Designing a nanobody against KhpA

An arginine on a loop of the bacterial RNA-binding protein KhpA marks this site, meeting the starting nanobody through packing, a hydrogen bond and a salt bridge. Beside it lie a partly hydrophobic helical surface and an exposed strand edge. All structures and binding effects described here are computed rather than measured.

Target sequence: MKEFILFIVKHLVDNPDAVVVNEVDGERTVVYELRVGQGDMGKVIGKRGQTAKSIRTLLAAASAKTGKRAVLEILE

Starting nanobody: EVQLLESGGGEVQPGGSLRLSCAASGFTVSTSVMSWYRQAPGKQREWVSTIYSDGSTDYAESVKGRFTISRDNAKNTLYLQMSSLRAEDTAVYYCAKLRGIIITADGVIPIDVYWGQGTLVTVKP

The predicted pose of the binder on its target:
């Protein structure tokens, strides 16, 4: 999942080399900590948040597979 | 360093109009997700409107048709044009730049926002 998130976000943003992702794998929750370059948050969110909603659907699928709550934190 | 400086607040009669401005520095408004929020005395801060980096806009139901968010890229400035003002619009209005979000199965939540100092809008009863 971590590598999949990284792949998608790198294809959304204007500065893919600034994208980093870190995984914090807890007992009941997995947190993906994502950093994007300045000015790229809007690309990840998309028009009226449509891209962010699609990413939410992917996280829901990951939660069903692992049985853990998936959380994606994105910071510029 | 990111700075947001609101202006244009004041007293107005019901049905009146005001334009709020938010001068930004330390980042580019046109590539950012920018919002207006407001906080009435004794209430929680509430979302008013957002302009996305592609120029698309969203509004809280309570302000649709009365408020227009816009920006001037040459001046790096965000605007809120308010018309048909009502007593319930009385609040401190804040300019905000989105910096971070959390996405869960339950939704997408802003978690980190740069705030301005606020500008007071008073609609007389």
């Amino acid at each position: 999942m971590k590598e999949f998130i990284l792949f998608i976000v790198k294809h959304l943003v204007d500065n893919p080399d600034a994208v980093v992702v870190n995984e914090v794998d807890g007992e009941r929750t997995v947190v993906y900590e994502l950093r994007v370059g300045q000015g790229d948050m809007g690309k990840v969110i998309g028009k009226r948040g449509q891209t962010a909603k699609s990413i939410r659907t992917l996280l829901a699928a990951a939660s069903a597979k692992t049985g853990k709550r998936a959380v994606l934190e994105i910071l510029e | 360093e990111v700075q947001l400086l609101e202006s244009g607040g004041g007293e107005v009669q019901p049905g009146g109009s005001l334009r709020l401005s938010c001068a930004a520095s330390g980042f580019t408004v046109s590539t950012s997700v920018m919002s207006w929020y407001r906080q009435a005395p004794g209430k929680q801060r509430e979302w008013v409107s957002t302009i996305y980096s592609d120029g698309s806009t969203d509004y809280a139901e309570s302000v649709k048709g009365r408020f227009t968010i816009s920006r001037d890229n040459a001046k790096n400035t965000l605007y809120l044009q308010m018309s048909s003002l009502r007593a319930e619009d009385t609040a401190v209005y804040y300019c905000a730049k989105l910096r971070g979000i959390i996405i869960t199965a339950d939704g997408v939540i802003p978690i980190d926002v740069y705030w301005g100092q606020g500008t007071l809008v008073t609609v007389k009863p």

The arginine is target Arg48, which the nanobody's CDR2 surrounds with Tyr52, Ser56, Thr57 and Asp58. In CDR3, Ile101 and Ile103 pair backbone to backbone with target Ile74 and Leu72. Residues below belong to the nanobody unless assigned to the target. Each variant is compared with the parent, the best design so far.

I111A+D112E gives higher predicted affinity and becomes the parent. In CDR3, Ala111 gives up the isoleucine's packing on target Glu73, while the longer Glu112 rests against target Leu75, which aspartate only grazed. Val33, Ala105 and Val108 also gain contacts, so the benefit may be partly indirect.

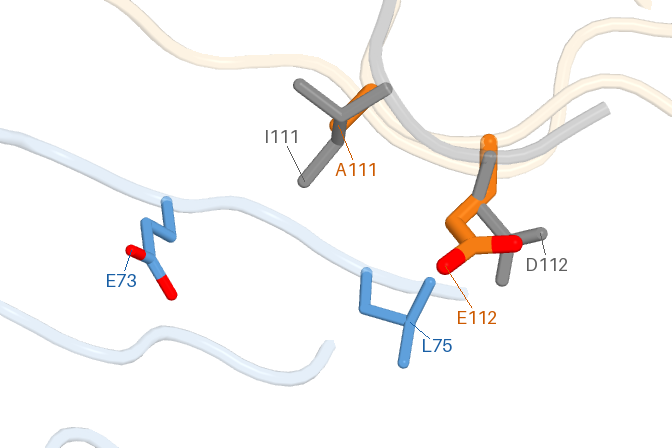
I111A+D112E near target Glu73 and Leu75, with old side chains gray, new ones orange and target residues blue. Here and below, any dashes link polar atoms that lie close in one sampled model; the text counts only contacts that most of the models share.

With Y52F+T104P, predicted affinity is far lower. The parent's Tyr52 lies against target Ile45 and Arg48, and Thr104 against target Val71, but the variant cannot be placed reliably. Losing the tyrosine hydroxyl or constraining CDR3 with proline could each be responsible.

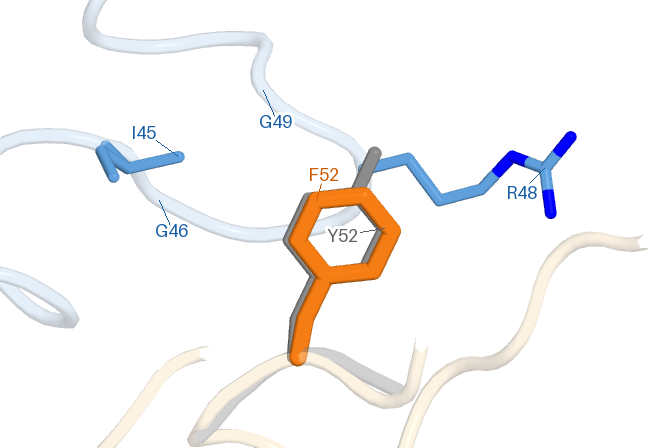
Y52F beside target Ile45, Gly46, Arg48 and Gly49.

D54N+S56G lowers predicted affinity sharply. Neutral Asn54 hardly reaches target Lys47, where aspartate packed, and Gly56 lacks the hydroxyl that bonded to the backbone of target Arg48. Asp58 loses its salt bridge too, suggesting that CDR2 loosens around this basic loop.

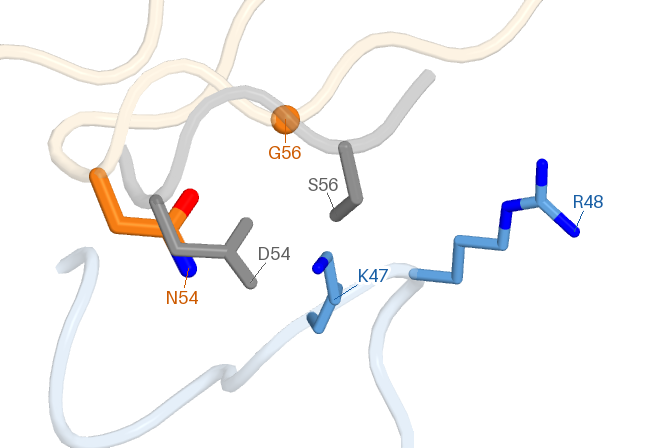
D54N+S56G beside target Lys47 and Arg48.

For D54Q+I101M, predicted affinity is lower. Gln54 trades packing on target Lys47 for a hydrogen bond to the backbone of target Gly42. Met101 keeps the isoleucine's partners, but Ala105 and Val108 lose their hold on target Arg56. The new bond apparently does not repay these losses.

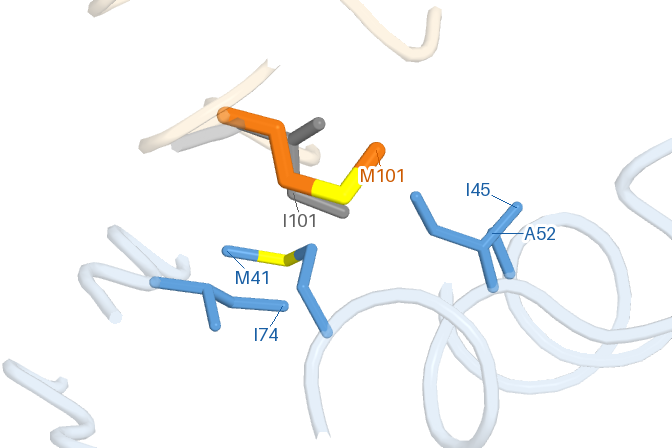
I101M among target Met41, Ile45, Ala52 and Ile74.

I102R+V108I has higher predicted affinity, and both substitutions are carried forward. Where Ile102 only brushed the strand, Arg102 lies along target Val71 and forms a salt bridge with target Glu73. Ile108, one carbon larger than valine, keeps target Ala52 and Arg56 and also reaches target Lys53. Charge pairing and fuller packing may both contribute.

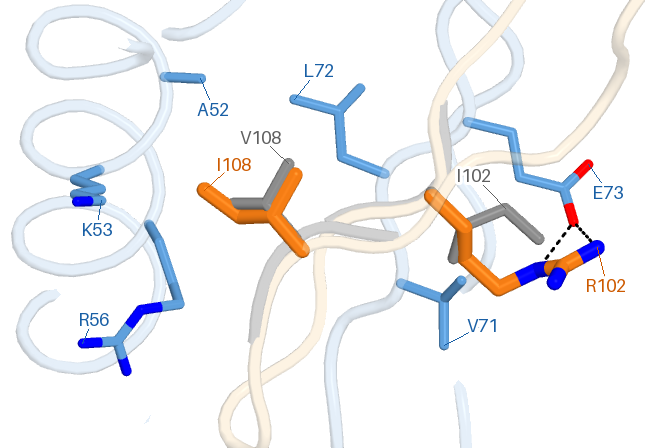
I102R+V108I with target Ala52, Lys53, Arg56, Val71 and Glu73.

S56K+I101F comes out far lower in predicted affinity, and no trustworthy arrangement of the complex emerges. Lysine replaces a hydrogen-bonding serine with positive charge beside target Arg48, while phenylalanine adds bulk against target Ile45 and Ile74. Repulsion and crowding are both possible.

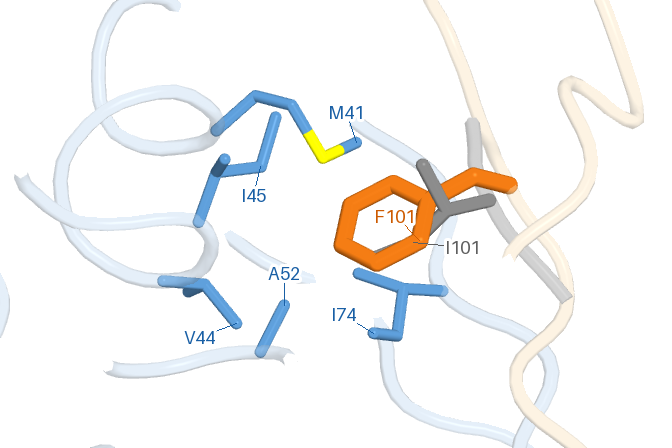
I101F among target Met41, Val44, Ile45, Ala52 and Ile74.

After T57N+I108L, predicted affinity is much lower. Asn57 keeps the backbone bond to target Arg48, and Leu108 touches the same helix residues as isoleucine, so their own contacts do not explain the drop. Elsewhere, Val33 and Ser53 lose packing and Ser56 loses its hydrogen bond.

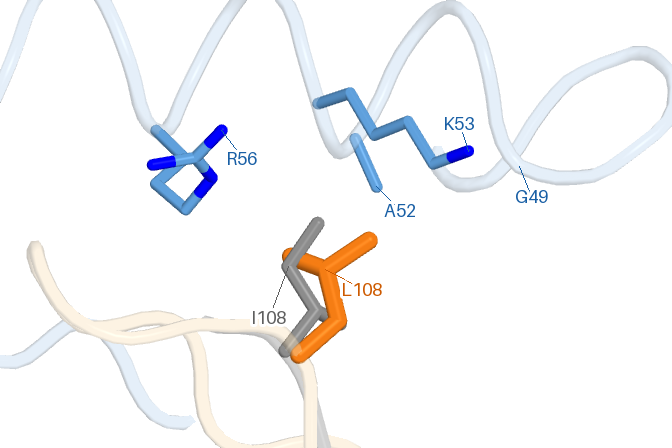
I108L against target Gly49, Ala52, Lys53 and Arg56.

Y52R+T104A leaves predicted affinity far lower. Arg52 finds no stable partner where the tyrosine ring covered target Ile45 and Arg48, and Ala104 only skims target Val71, on which threonine rested. A cation probably suits the basic loop poorly, and neighboring Ser53 and Asp54 also lose contacts.

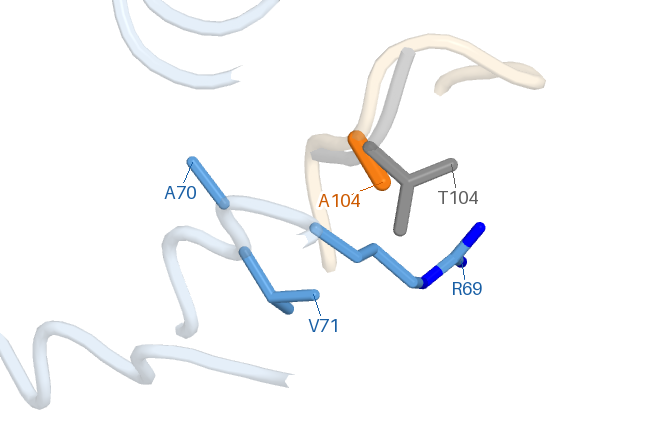
T104A beside target Arg69, Ala70 and Val71.

With A111T+V113L, predicted affinity is higher, making this the new parent. Neither CDR3 position holds a lasting contact with the target, before or after. However, Leu98 now meets target Met41 and Ala105 meets target Ala60, so the substitutions may act through the shape of the loop.

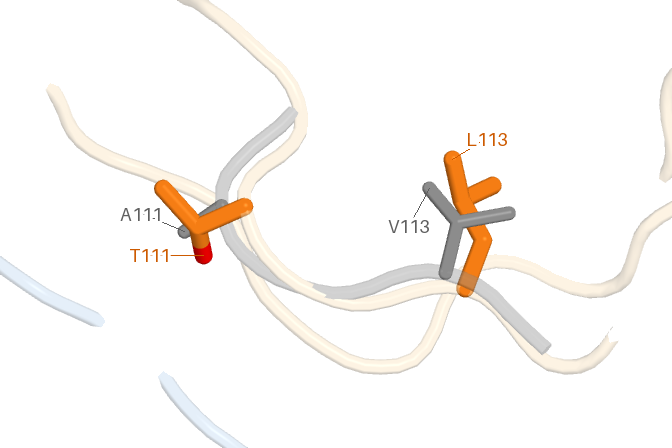
A111T+V113L, with no target residue close enough to be drawn.

Y52W+S56T yields much lower predicted affinity. Trp52 still covers target Ile45 and Arg48, but Thr56 loses the serine's hydrogen bond and close packing despite having a hydroxyl. Val33 and Leu98 also leave target Ile45, as though the added bulk pushes the surfaces apart.

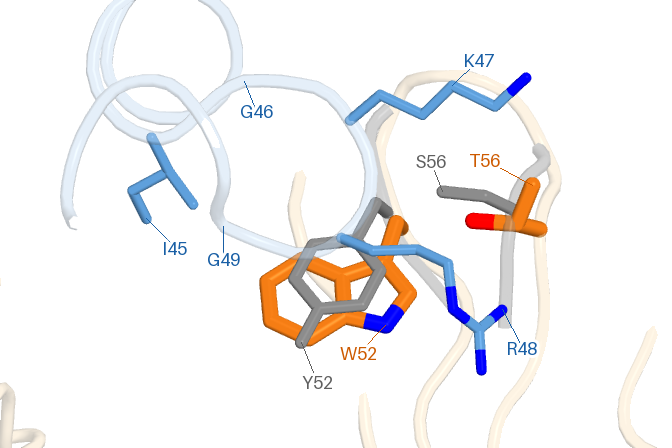
Y52W+S56T along target Ile45 through Gly49.

For G100Y+G107D, predicted affinity falls a long way. Tyr100 adds a hydrogen bond to target Glu73 and packing on target Leu75, while Asp107, like glycine, hardly meets target Arg56. Meanwhile the Asp58 salt bridge and Ala105 hydrogen bond disappear. These CDR3 glycines may permit a backbone shape that matters more than the new contacts.

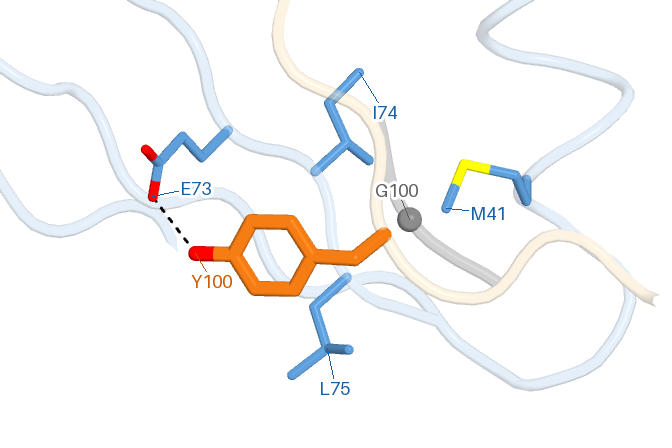
G100Y near target Met41, Glu73, Ile74 and Leu75.

I101F+T104S lowers predicted affinity. Phe101 keeps the strand pairing and adds target Met41, while Ser104 exchanges packing on target Arg69 and Val71 for hydrogen bonds to target Arg56 and Arg69. Ala105 and Ile108 lose some helix packing, which may help outweigh the gains.

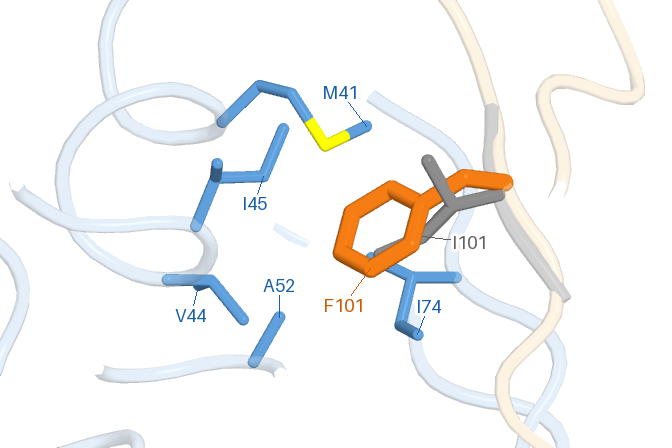
I101F surrounded by target Met41, Val44, Ile45, Ala52 and Ile74.

R102I+I108D is far lower in predicted affinity. Ile102 still touches target Glu73 but cannot pair with its charge. Asp108 gains a salt bridge to target Arg56 at the cost of the isoleucine's packing along the helix. Even beside basic residues, a nonpolar side chain may serve better, although the two effects cannot be separated.

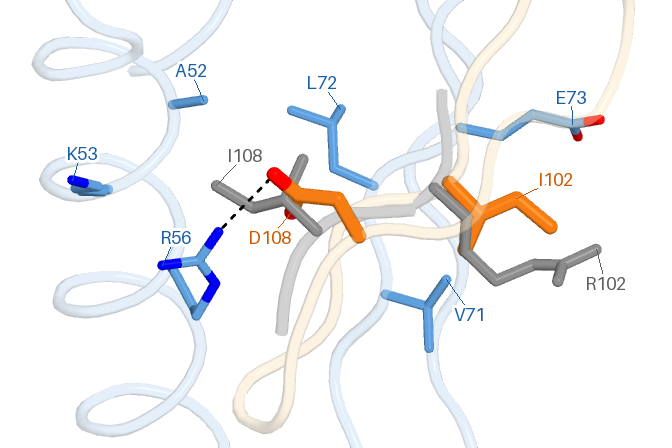
R102I+I108D with target Ala52, Lys53, Arg56, Val71 and Glu73.

With Y52L+S56D, predicted affinity is lower. Leu52 loses target Ile45, and both new side chains merely graze target Arg48. The bonds from Thr57 and Asp58 to that arginine vanish as well, suggesting that extra negative charge cannot replace a close fit.

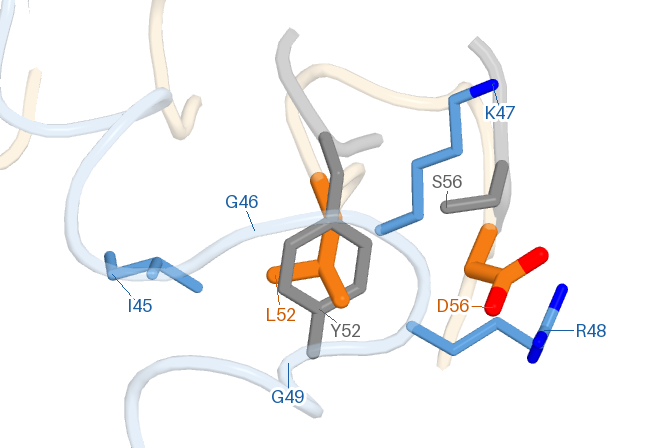
Y52L+S56D along target Ile45 through Gly49.

S56P+T57I gives lower predicted affinity. Pro56 still sits against target Lys47 and Arg48 but cannot donate the serine's hydrogen bond, a plausible cost. Ile57 retains its bond to target Arg48, which comes from the nanobody backbone, while Val33 and Leu98 slip off target Ile45.

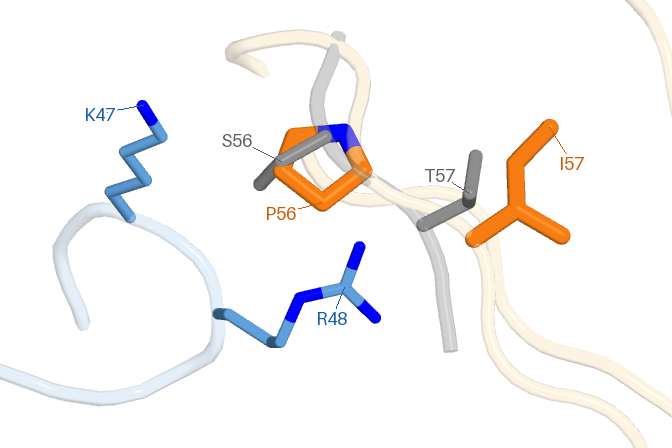
S56P+T57I beside target Lys47 and Arg48.

For I101Y+A105W, predicted affinity is much lower. Tyr101 keeps its backbone pairing and touches more of the target, but Trp105 loses the alanine's bond to target Arg56 and packing on target Ala60. Asp106 also loses its salt bridge to target Arg69, so this stretch of CDR3 may have little room for bulk.

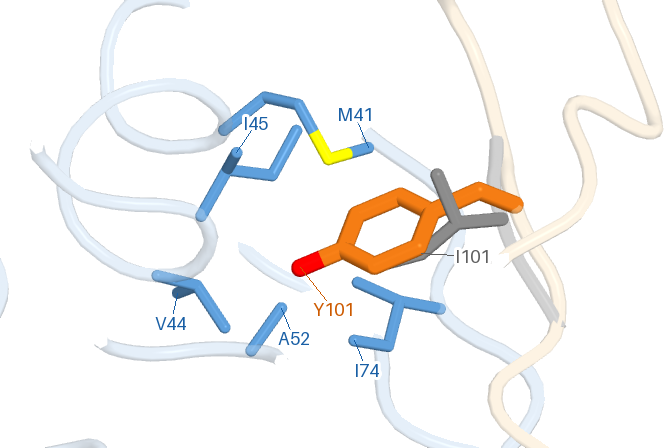
I101Y among target Met41, Val44, Ile45, Ala52 and Ile74.

S56D+I108W lowers predicted affinity steeply. Asp56 pairs with the charge of target Arg48 but gives up the bond to its backbone. Trp108 leaves target Lys53 and Arg56 and reaches target Ile45, possibly displacing Val33 and Leu98, which both lose that contact.

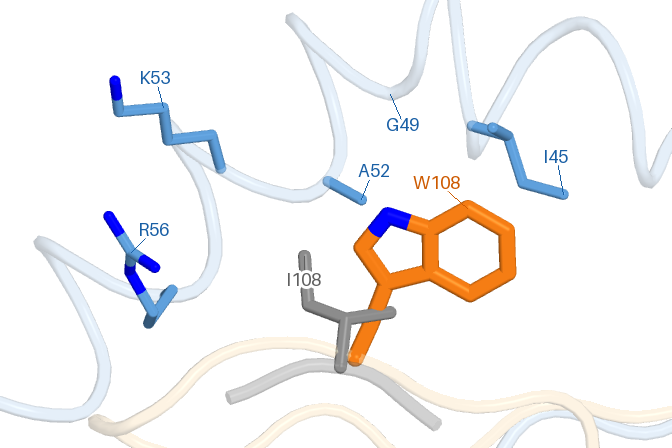
I108W near target Ile45, Gly49, Ala52, Lys53 and Arg56.

After T31N+I101N, predicted affinity is far lower. In CDR1, Asn31 only skims target Gly39, where threonine packed. Asn101 keeps the backbone bond to target Ile74 but no longer packs against it, and a polar amide is probably costly in these hydrophobic surroundings.

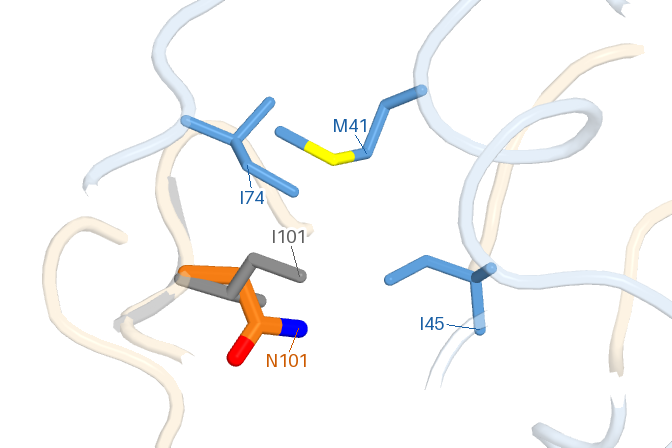
I101N beside target Met41, Ile45 and Ile74.

The best design overall is the parent produced by A111T+V113L. Relative to the start it carries I102R+V108I+I111T+D112E+V113L. Its predicted affinity is far higher, and its interface is modelled with confidence.

Final nanobody: EVQLLESGGGEVQPGGSLRLSCAASGFTVSTSVMSWYRQAPGKQREWVSTIYSDGSTDYAESVKGRFTISRDNAKNTLYLQMSSLRAEDTAVYYCAKLRGIRITADGIIPTELYWGQGTLVTVKP

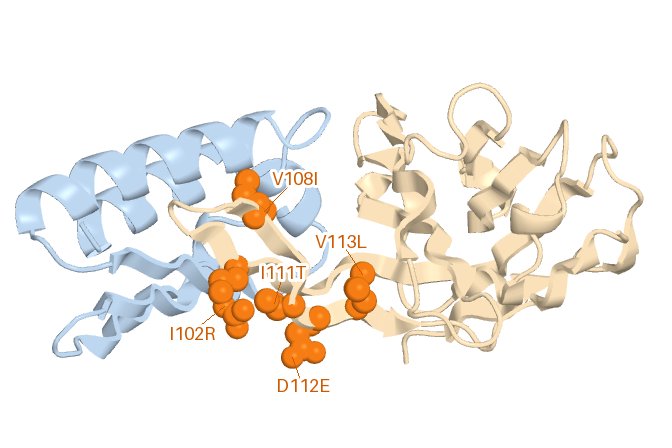
The final complex, with the target pale blue, the nanobody pale orange and side chains that differ from the start as orange spheres.

The predictions favor a binder that holds the basic loop, the strand edge and the helical surface together. Around target Lys47 and Arg48, they favor tyrosine at nanobody position 52, a small hydrogen-bonding serine at 56, and aspartates at 54 and 58. Along the strand, they favor aliphatic Ile101 and a positive Arg102 facing target Glu73, with Thr104 against target Val71. Ile103 both pairs with the strand and packs into the helix, although no variant tests it. Against the helix, the preferred residues are a small Ala105 and a branched, nonpolar Ile108, while Glu112 reaches target Leu75 at the far end of the strand.

The predictions disfavor added bulk or positive charge in CDR2, aromatic or polar residues at nanobody position 101, tryptophan at 105 or 108, and replacing Gly100 and Gly107 together. Because substitutions come in pairs, each single-position preference is an inference. Across the variants, a new contact seldom raises predicted affinity when it comes at the expense of the bonds around target Arg48 or the packing on target Ile45.